The target is a VOC domain-containing protein from Pseudomonadota.

Target sequence: MIGYTMVGTADLKRAERFYDPLMTLIGQERCYCDEQVSSWGRTDDDKAPRFFACYPFDTRPASVGNGAMTAFLVESAGLIDRLFEIAMERGGSEEGKPGFRPQYGDGFYAAYVRDPDGNKLAFVCYDARTEKNAA

Starting minibinder sequence: DPHRARQIALTRVQVERLEALARETAGSGSEAAVELRRKVRRFRRALDAGTPPALDELEPPAILDAVMLYRRWKREQ

Backbone model:
């Protein structure tokens, strides 16, 4: 449904240090990079969805759109816990600790963070197992 | 506008890089090579125009698409 999404950064190397380990955990690779942009996605599919972090194309400072958020689909609650921990270690900030959100459905598990530039992200799983702490 | 001038300068570097990749495909009739050379010629025209909306054709997703065409061609070799 979505071909790609893009976030701006003031420091591309810092963004790479944040996103690289997170993308690896969800099976995405750094499929392109240059001095202005890095992109993640599957390298075995030319049309796979892509995520970009970049210096803005118009060369003006990056800004965060109020109300903008990218949610990454994640296969388990345990993986979401791991992603949240790494995001905190790599300079992100907490916007919603990992946990079930029953108002969105039985088994909906999510965490919310901001990257080092303030871009809001979610990690979501619709089918998290509830037994034994969804590990 | 100093932001536009910088944008053009950075984008020129990208177009020159892609032109070098397209030159590697010279003489190849494969679909990927033909499309890459066509796309890069279009990028050069957009850069030479130097203003929106033409210049917006050079945003990072379009650059990545061209790189993916080159990679597909390399795999086919």

All structures and binding outcomes here are computed predictions, not measurements.

As I read it, p.Arg6Glu/p.Gln14Arg/p.Leu64Val is a predicted gain for binding. In binder helix 1, Arg14 trades glutamine's hydrogen bonds to target Tyr32 and Asp34 for a salt bridge with Asp34, while position 6 stays against target Thr59. In helix 4, the smaller Val64 keeps leucine's contacts with target Tyr32, Arg50 and Phe52, and binder Asp65 now pairs with that arginine. Charge pairing and an easier fit may both help, though no substitution is isolated. All three carry forward.

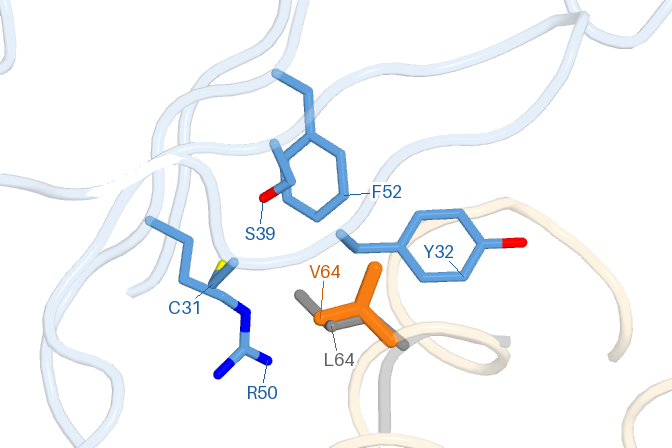
Substitution p.Leu64Val near target Tyr32, Arg50 and Phe52, with the old side chain gray, the new one orange and target residues blue. Each close-up shows one of several predicted models, with close polar atoms joined by dashes; the description keeps to bonds found in a majority of the models.

For p.Leu58Lys/p.Met68Glu, the computed call is far worse than the best design so far. Binder Leu58 only grazes target Phe57, whereas Met68 rests against target Cys31 and Asp46. The candidate cannot be placed reliably, so its new contacts are unknown. Repulsion between glutamate and target Asp46 is one possible cause. Neither substitution is kept.

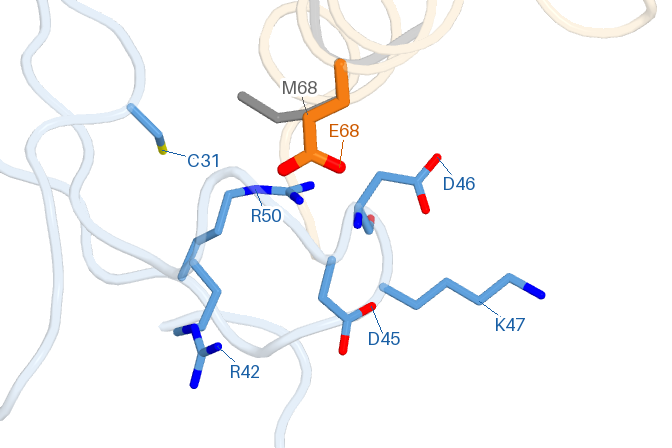
Substitution p.Met68Glu, laid onto the earlier design's pose, near target Cys31, Asp46 and Arg50.

Modeled next is p.Glu59Ile/p.Arg72Asn, which appears to impair binding severely. Beforehand, binder loop residue Glu59 lies against target Phe57, and Arg72 in helix 4 forms a salt bridge with target Asp46. Neutral asparagine cannot supply that charge, but with no trustworthy bound structure, either substitution could be responsible. Both are dropped.

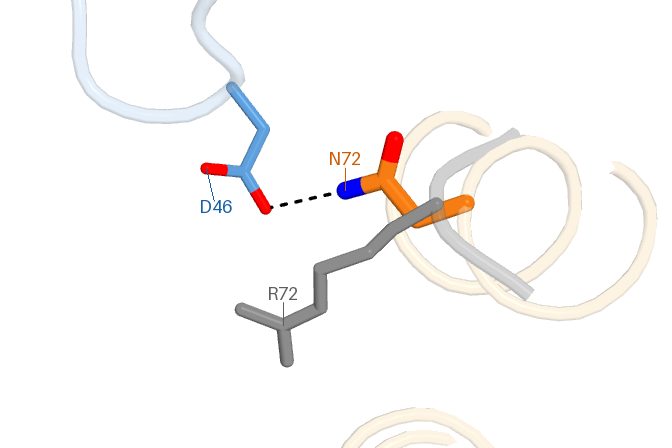
Substitution p.Arg72Asn beside target Asp46.

Substitution p.Leu10Asn strengthens predicted binding. Both side chains sit against target Gln36 from helix 1, and far along the chain, binder Arg75 gains contact with target Asp44. An amide may suit the polar glutamine better than leucine does, although the local contacts show no clear cause. This becomes the best design so far.

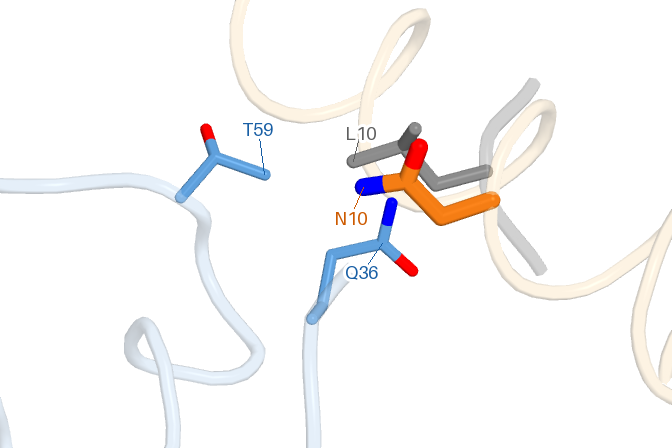
Substitution p.Leu10Asn with target Gln36 and Thr59.

After p.Pro61Tyr/p.Leu69Lys/p.Arg75His, the expected affinity is lower. In helix 4, Tyr61 keeps proline's contacts with target Tyr4 and Phe52 but loses Met6. His75 gives up arginine's hydrogen bond to the target Thr43 backbone and its contact with Asp44. Lys69 turns a marginal contact with target Asp46 into a salt bridge, while binder Asp65 loses its bridge to target Arg50. The losses seem to outweigh the new pair, and the candidate is set aside.

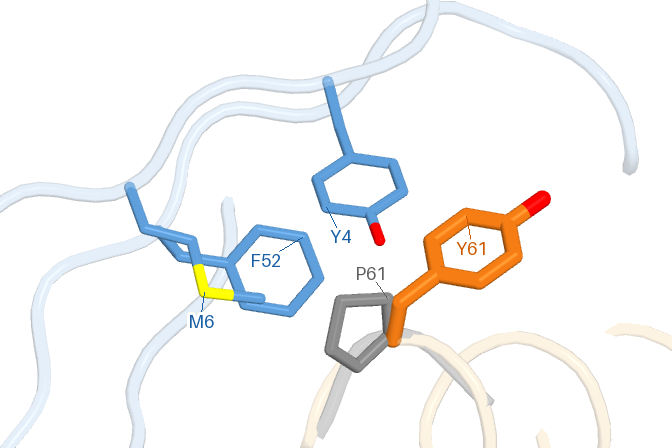
Substitution p.Pro61Tyr with target Tyr4, Met6 and Phe52.

Per the model, p.Pro53Ala/p.Asp65Glu appears to boost binding. Position 53 in helix 3 has no stable target contact either way, and Glu65 in helix 4 gives up aspartate's salt bridge with target Arg50. That arginine now lies against binder Met68 instead of Val64. The contacts do not explain the gain, but they suggest the bridge is dispensable. Both substitutions carry forward.

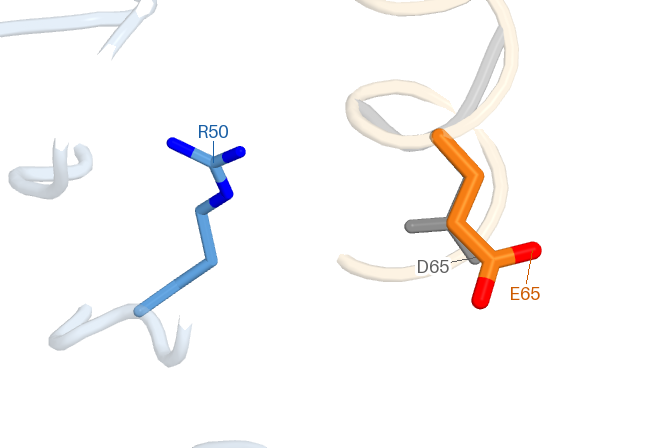
Substitution p.Asp65Glu beside target Arg50.

I take p.Gln7Phe to be a large loss for predicted binding. In helix 1, Gln7 both leans on target Phe57 and hydrogen-bonds to its backbone. Phenylalanine keeps the packing but has no polar side-chain group, which suggests that an aromatic contact cannot replace this hydrogen bond. Gln7 stays.

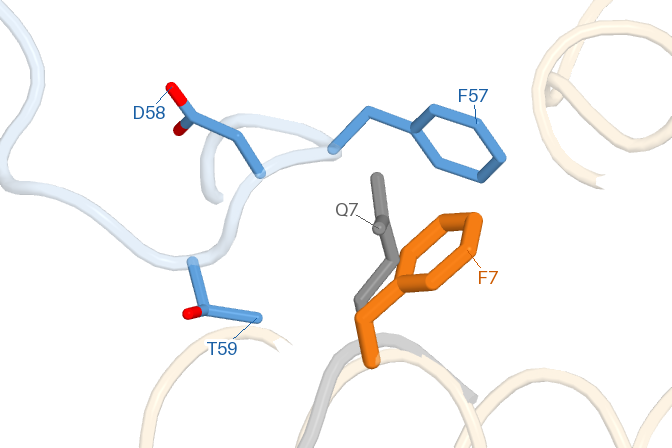
Substitution p.Gln7Phe with target Phe57, Asp58 and Thr59.

On p.Arg17Leu/p.Leu69His, the predicted verdict is worse. Leu17 in helix 1 forfeits arginine's salt bridge with target Glu35 and finds no replacement. His69, like leucine, only brushes target Asp46, and binder Arg72 stops packing against that aspartate. The missing charge pair is a plausible cause, though it is not tested alone. Neither substitution is retained.

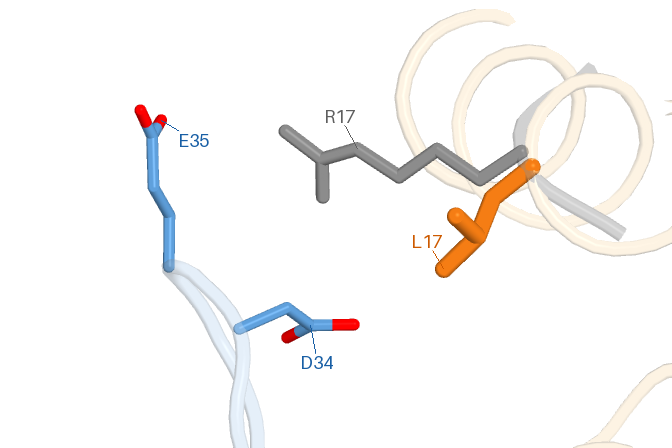
Substitution p.Arg17Leu with target Asp34 and Glu35.

The candidate modeled here is p.Leu55Thr/p.Val64Phe, and it appears to impair binding greatly. Position 55 in helix 3 remains at the fringe of target Phe57. Phe64 adds target Cys31 and Arg50 to valine's partners, Tyr32 and Phe52, but binder Pro60 loses target Phe52 and Phe57, and binder Met68 loses Cys31. The large ring may be wedging its neighbors off the target's strands. The pair is discarded.

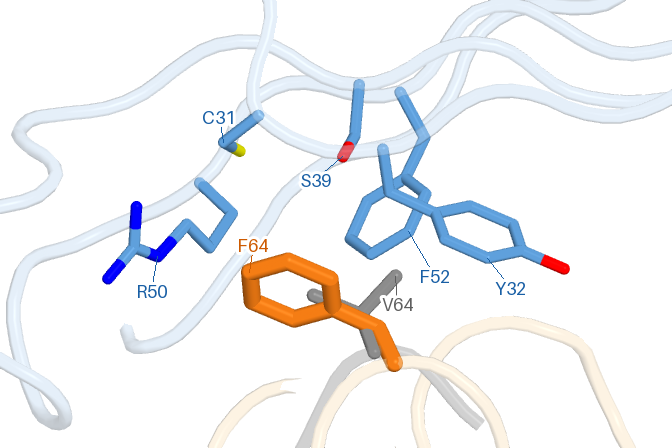
Substitution p.Val64Phe among target Cys31, Tyr32, Arg50 and Phe52.

The combination p.Arg14Lys/p.Pro60Met/p.Met68Arg sharply weakens computed binding. Lys14 preserves arginine's salt bridge with target Asp34 and hydrogen bond to Gln36, so suspicion falls on helix 4. There, Met60 reaches target Met6 but leaves Phe57, while binder Pro61 loses target Met6 and Phe52. Arg68 exchanges methionine's packing for a hydrogen bond to the target Asp46 backbone and brings positive charge close to target Arg50. Crowding and repulsion may both contribute, and nothing is kept.

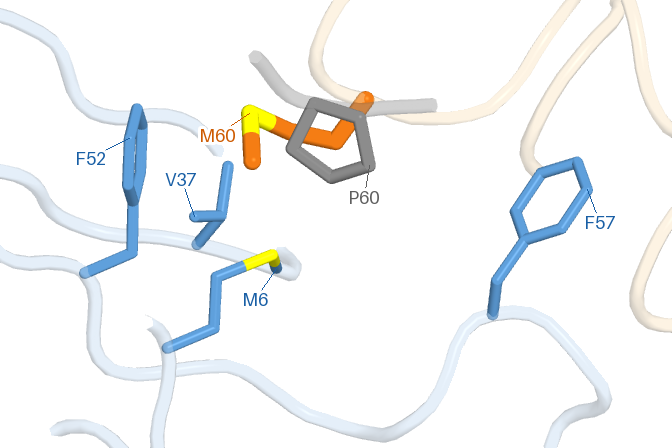
Substitution p.Pro60Met with target Met6, Val37, Phe52 and Phe57.

After p.Glu6Lys/p.Pro60Met/p.Pro61Trp, predicted affinity is much lower. Binder position 6 still touches target Thr59. Met60 gains target Met6 and Tyr32 but loses Phe57, and Trp61 keeps target Tyr4 while swapping Met6 and Phe52 for Arg50. Binder Glu59 also leaves target Phe57. Two compact, rigid prolines probably seat the start of helix 4 better than these bulky replacements. The best design so far stands.

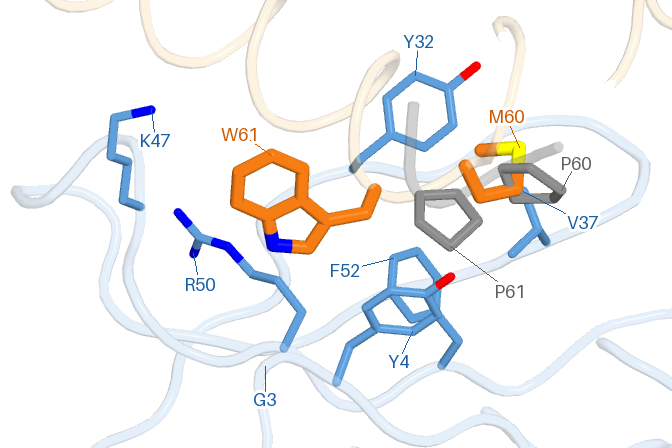
Substitutions p.Pro60Met/p.Pro61Trp with target Tyr4, Tyr32, Val37, Arg50 and Phe52.

By the prediction, p.Val64Ile appears to compromise binding. Isoleucine meets the same target rings as valine, Tyr32 and Phe52, yet binder Pro61 loses target Met6 and binder Arg75 loses target Asp44. One extra carbon may be enough to shift helix 4 at both ends. Val64 stays.

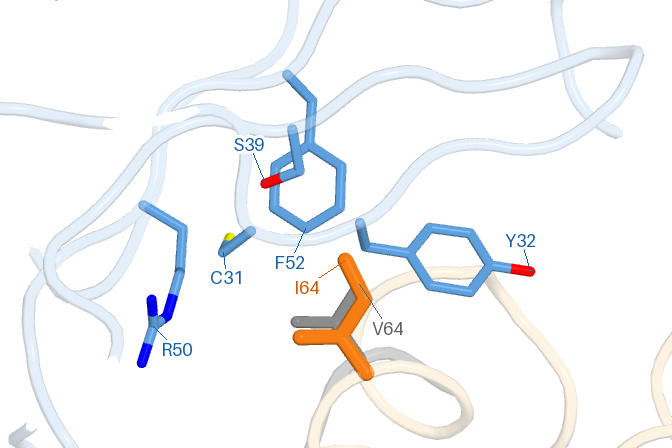
Substitution p.Val64Ile among target Cys31, Tyr32, Arg50 and Phe52.

To my eye, p.Ile63Pro/p.Val67Ala is a major loss for modeled binding. Both helix 4 positions still touch target Tyr32, but binder Pro60 loses target Phe57, Pro61 loses target Met6, and Arg14 loses its hydrogen bond to target Gln36. Another proline may distort the helix, and alanine offers the tyrosine ring less nonpolar surface. The two effects cannot be separated, and both substitutions are dropped.

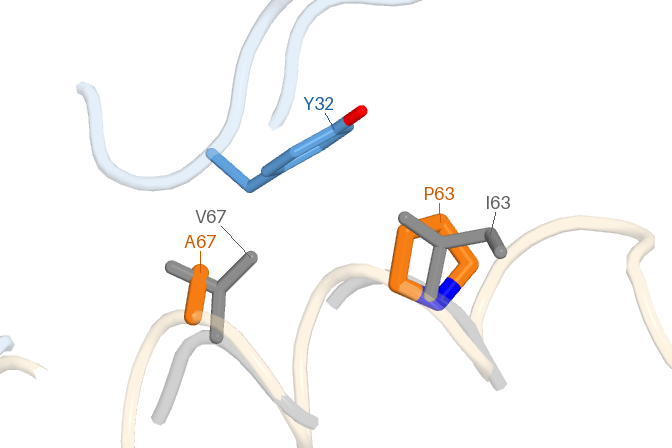
Substitutions p.Ile63Pro/p.Val67Ala beside target Tyr32.

For p.Gln7Ser, the computed call is no real difference. Ser7 gives up glutamine's packing against target Phe57 but keeps the hydrogen bond to its backbone. Phenylalanine does the reverse and fares far worse, so the hydrogen bond looks like the main job of this binder position. With no gain, Gln7 remains.

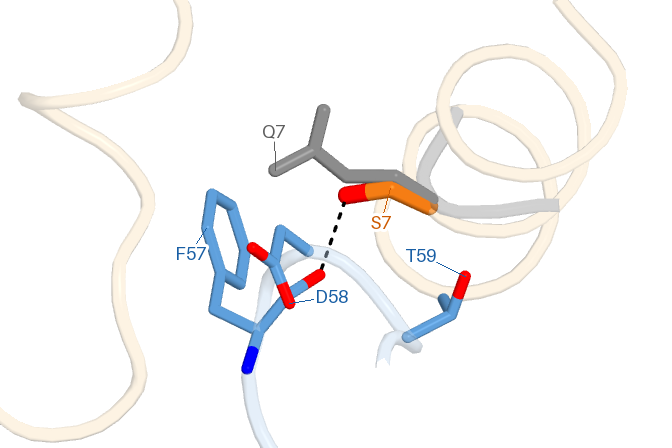
Substitution p.Gln7Ser with target Phe57, Asp58 and Thr59.

As modeled, p.Pro60Leu/p.Ile63Met/p.Arg71Gly appears to impair binding badly. Leu60, like methionine, trades target Phe57 for Met6. Met63 comes away from target Tyr32, and Gly71 removes arginine's hydrogen bond to the target Cys31 backbone and may loosen helix 4. Binder His3 also loses its backbone hydrogen bond to target Thr59. New contacts from binder Glu65 to target Asp46 and Lys47 evidently do not compensate, and the candidate is rejected.

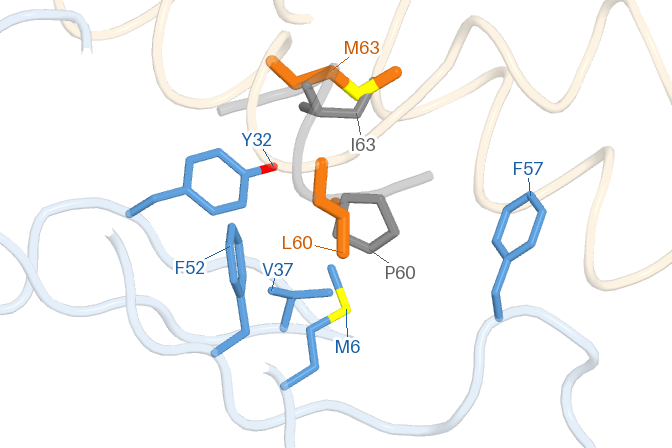
Substitutions p.Pro60Leu/p.Ile63Met with target Met6, Tyr32, Val37, Phe52 and Phe57.

Substitution p.Pro61Glu weakens predicted binding. Glu61 retains target Tyr4 and Phe52 but loses Met6, as tyrosine and tryptophan do here, and binder Arg75 leaves target Asp44. This single change supports the inference that proline's compact ring fits the largely nonpolar patch especially well. Pro61 stays.

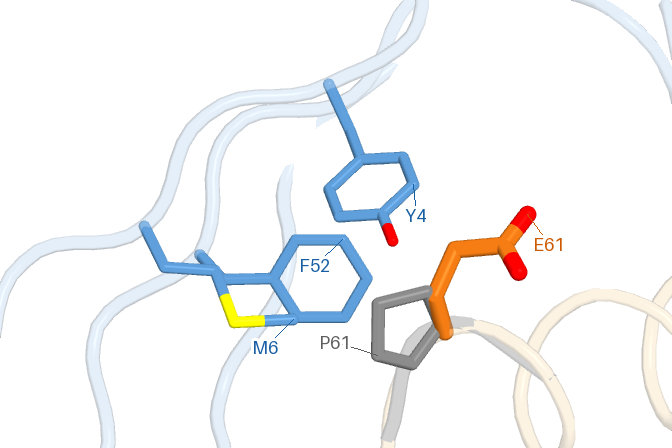
Substitution p.Pro61Glu with target Tyr4, Met6 and Phe52.

The best design overall carries p.Arg6Glu/p.Leu10Asn/p.Gln14Arg/p.Pro53Ala/p.Leu64Val/p.Asp65Glu. It is predicted to bind far better than the starting design, with a confidently modeled interface.

Final sequence: DPHRAEQIANTRVRVERLEALARETAGSGSEAAVELRRKVRRFRRALDAGTPAALDELEPPAIVEAVMLYRRWKREQ

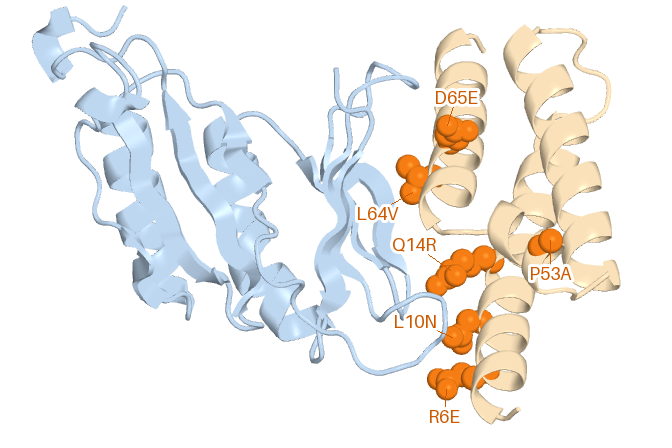
The final complex, with the target pale blue, the binder pale orange and side chains that differ from the start as orange spheres.

The predictions favor compact nonpolar side chains where binder helix 4 meets the target's strands: Pro60 and Pro61 over target Tyr4, Met6, Val37 and Phe52, and Ile63, Val64 and Val67 around target Tyr32. Single substitutions support Pro61 and Val64, while the case for the others, and for uncharged Met68 between target Asp46 and Arg50, rests on combined changes.

Around this core, they favor polar partners. Binder position 7 wants a hydrogen bond to the target Phe57 backbone, from glutamine or serine, and position 10 prefers asparagine to leucine beside target Gln36. Binder Arg14, Arg17 and Arg72 pair with target Asp34, Glu35 and Asp46, and binder Arg71 and Arg75 hydrogen-bond to the target backbone, although none of these arginines is tested alone. The predictions argue against added bulk at binder positions 60, 61 and 64, either charge at 68, phenylalanine at 7, and removing the positive charges that face the target's acidic residues.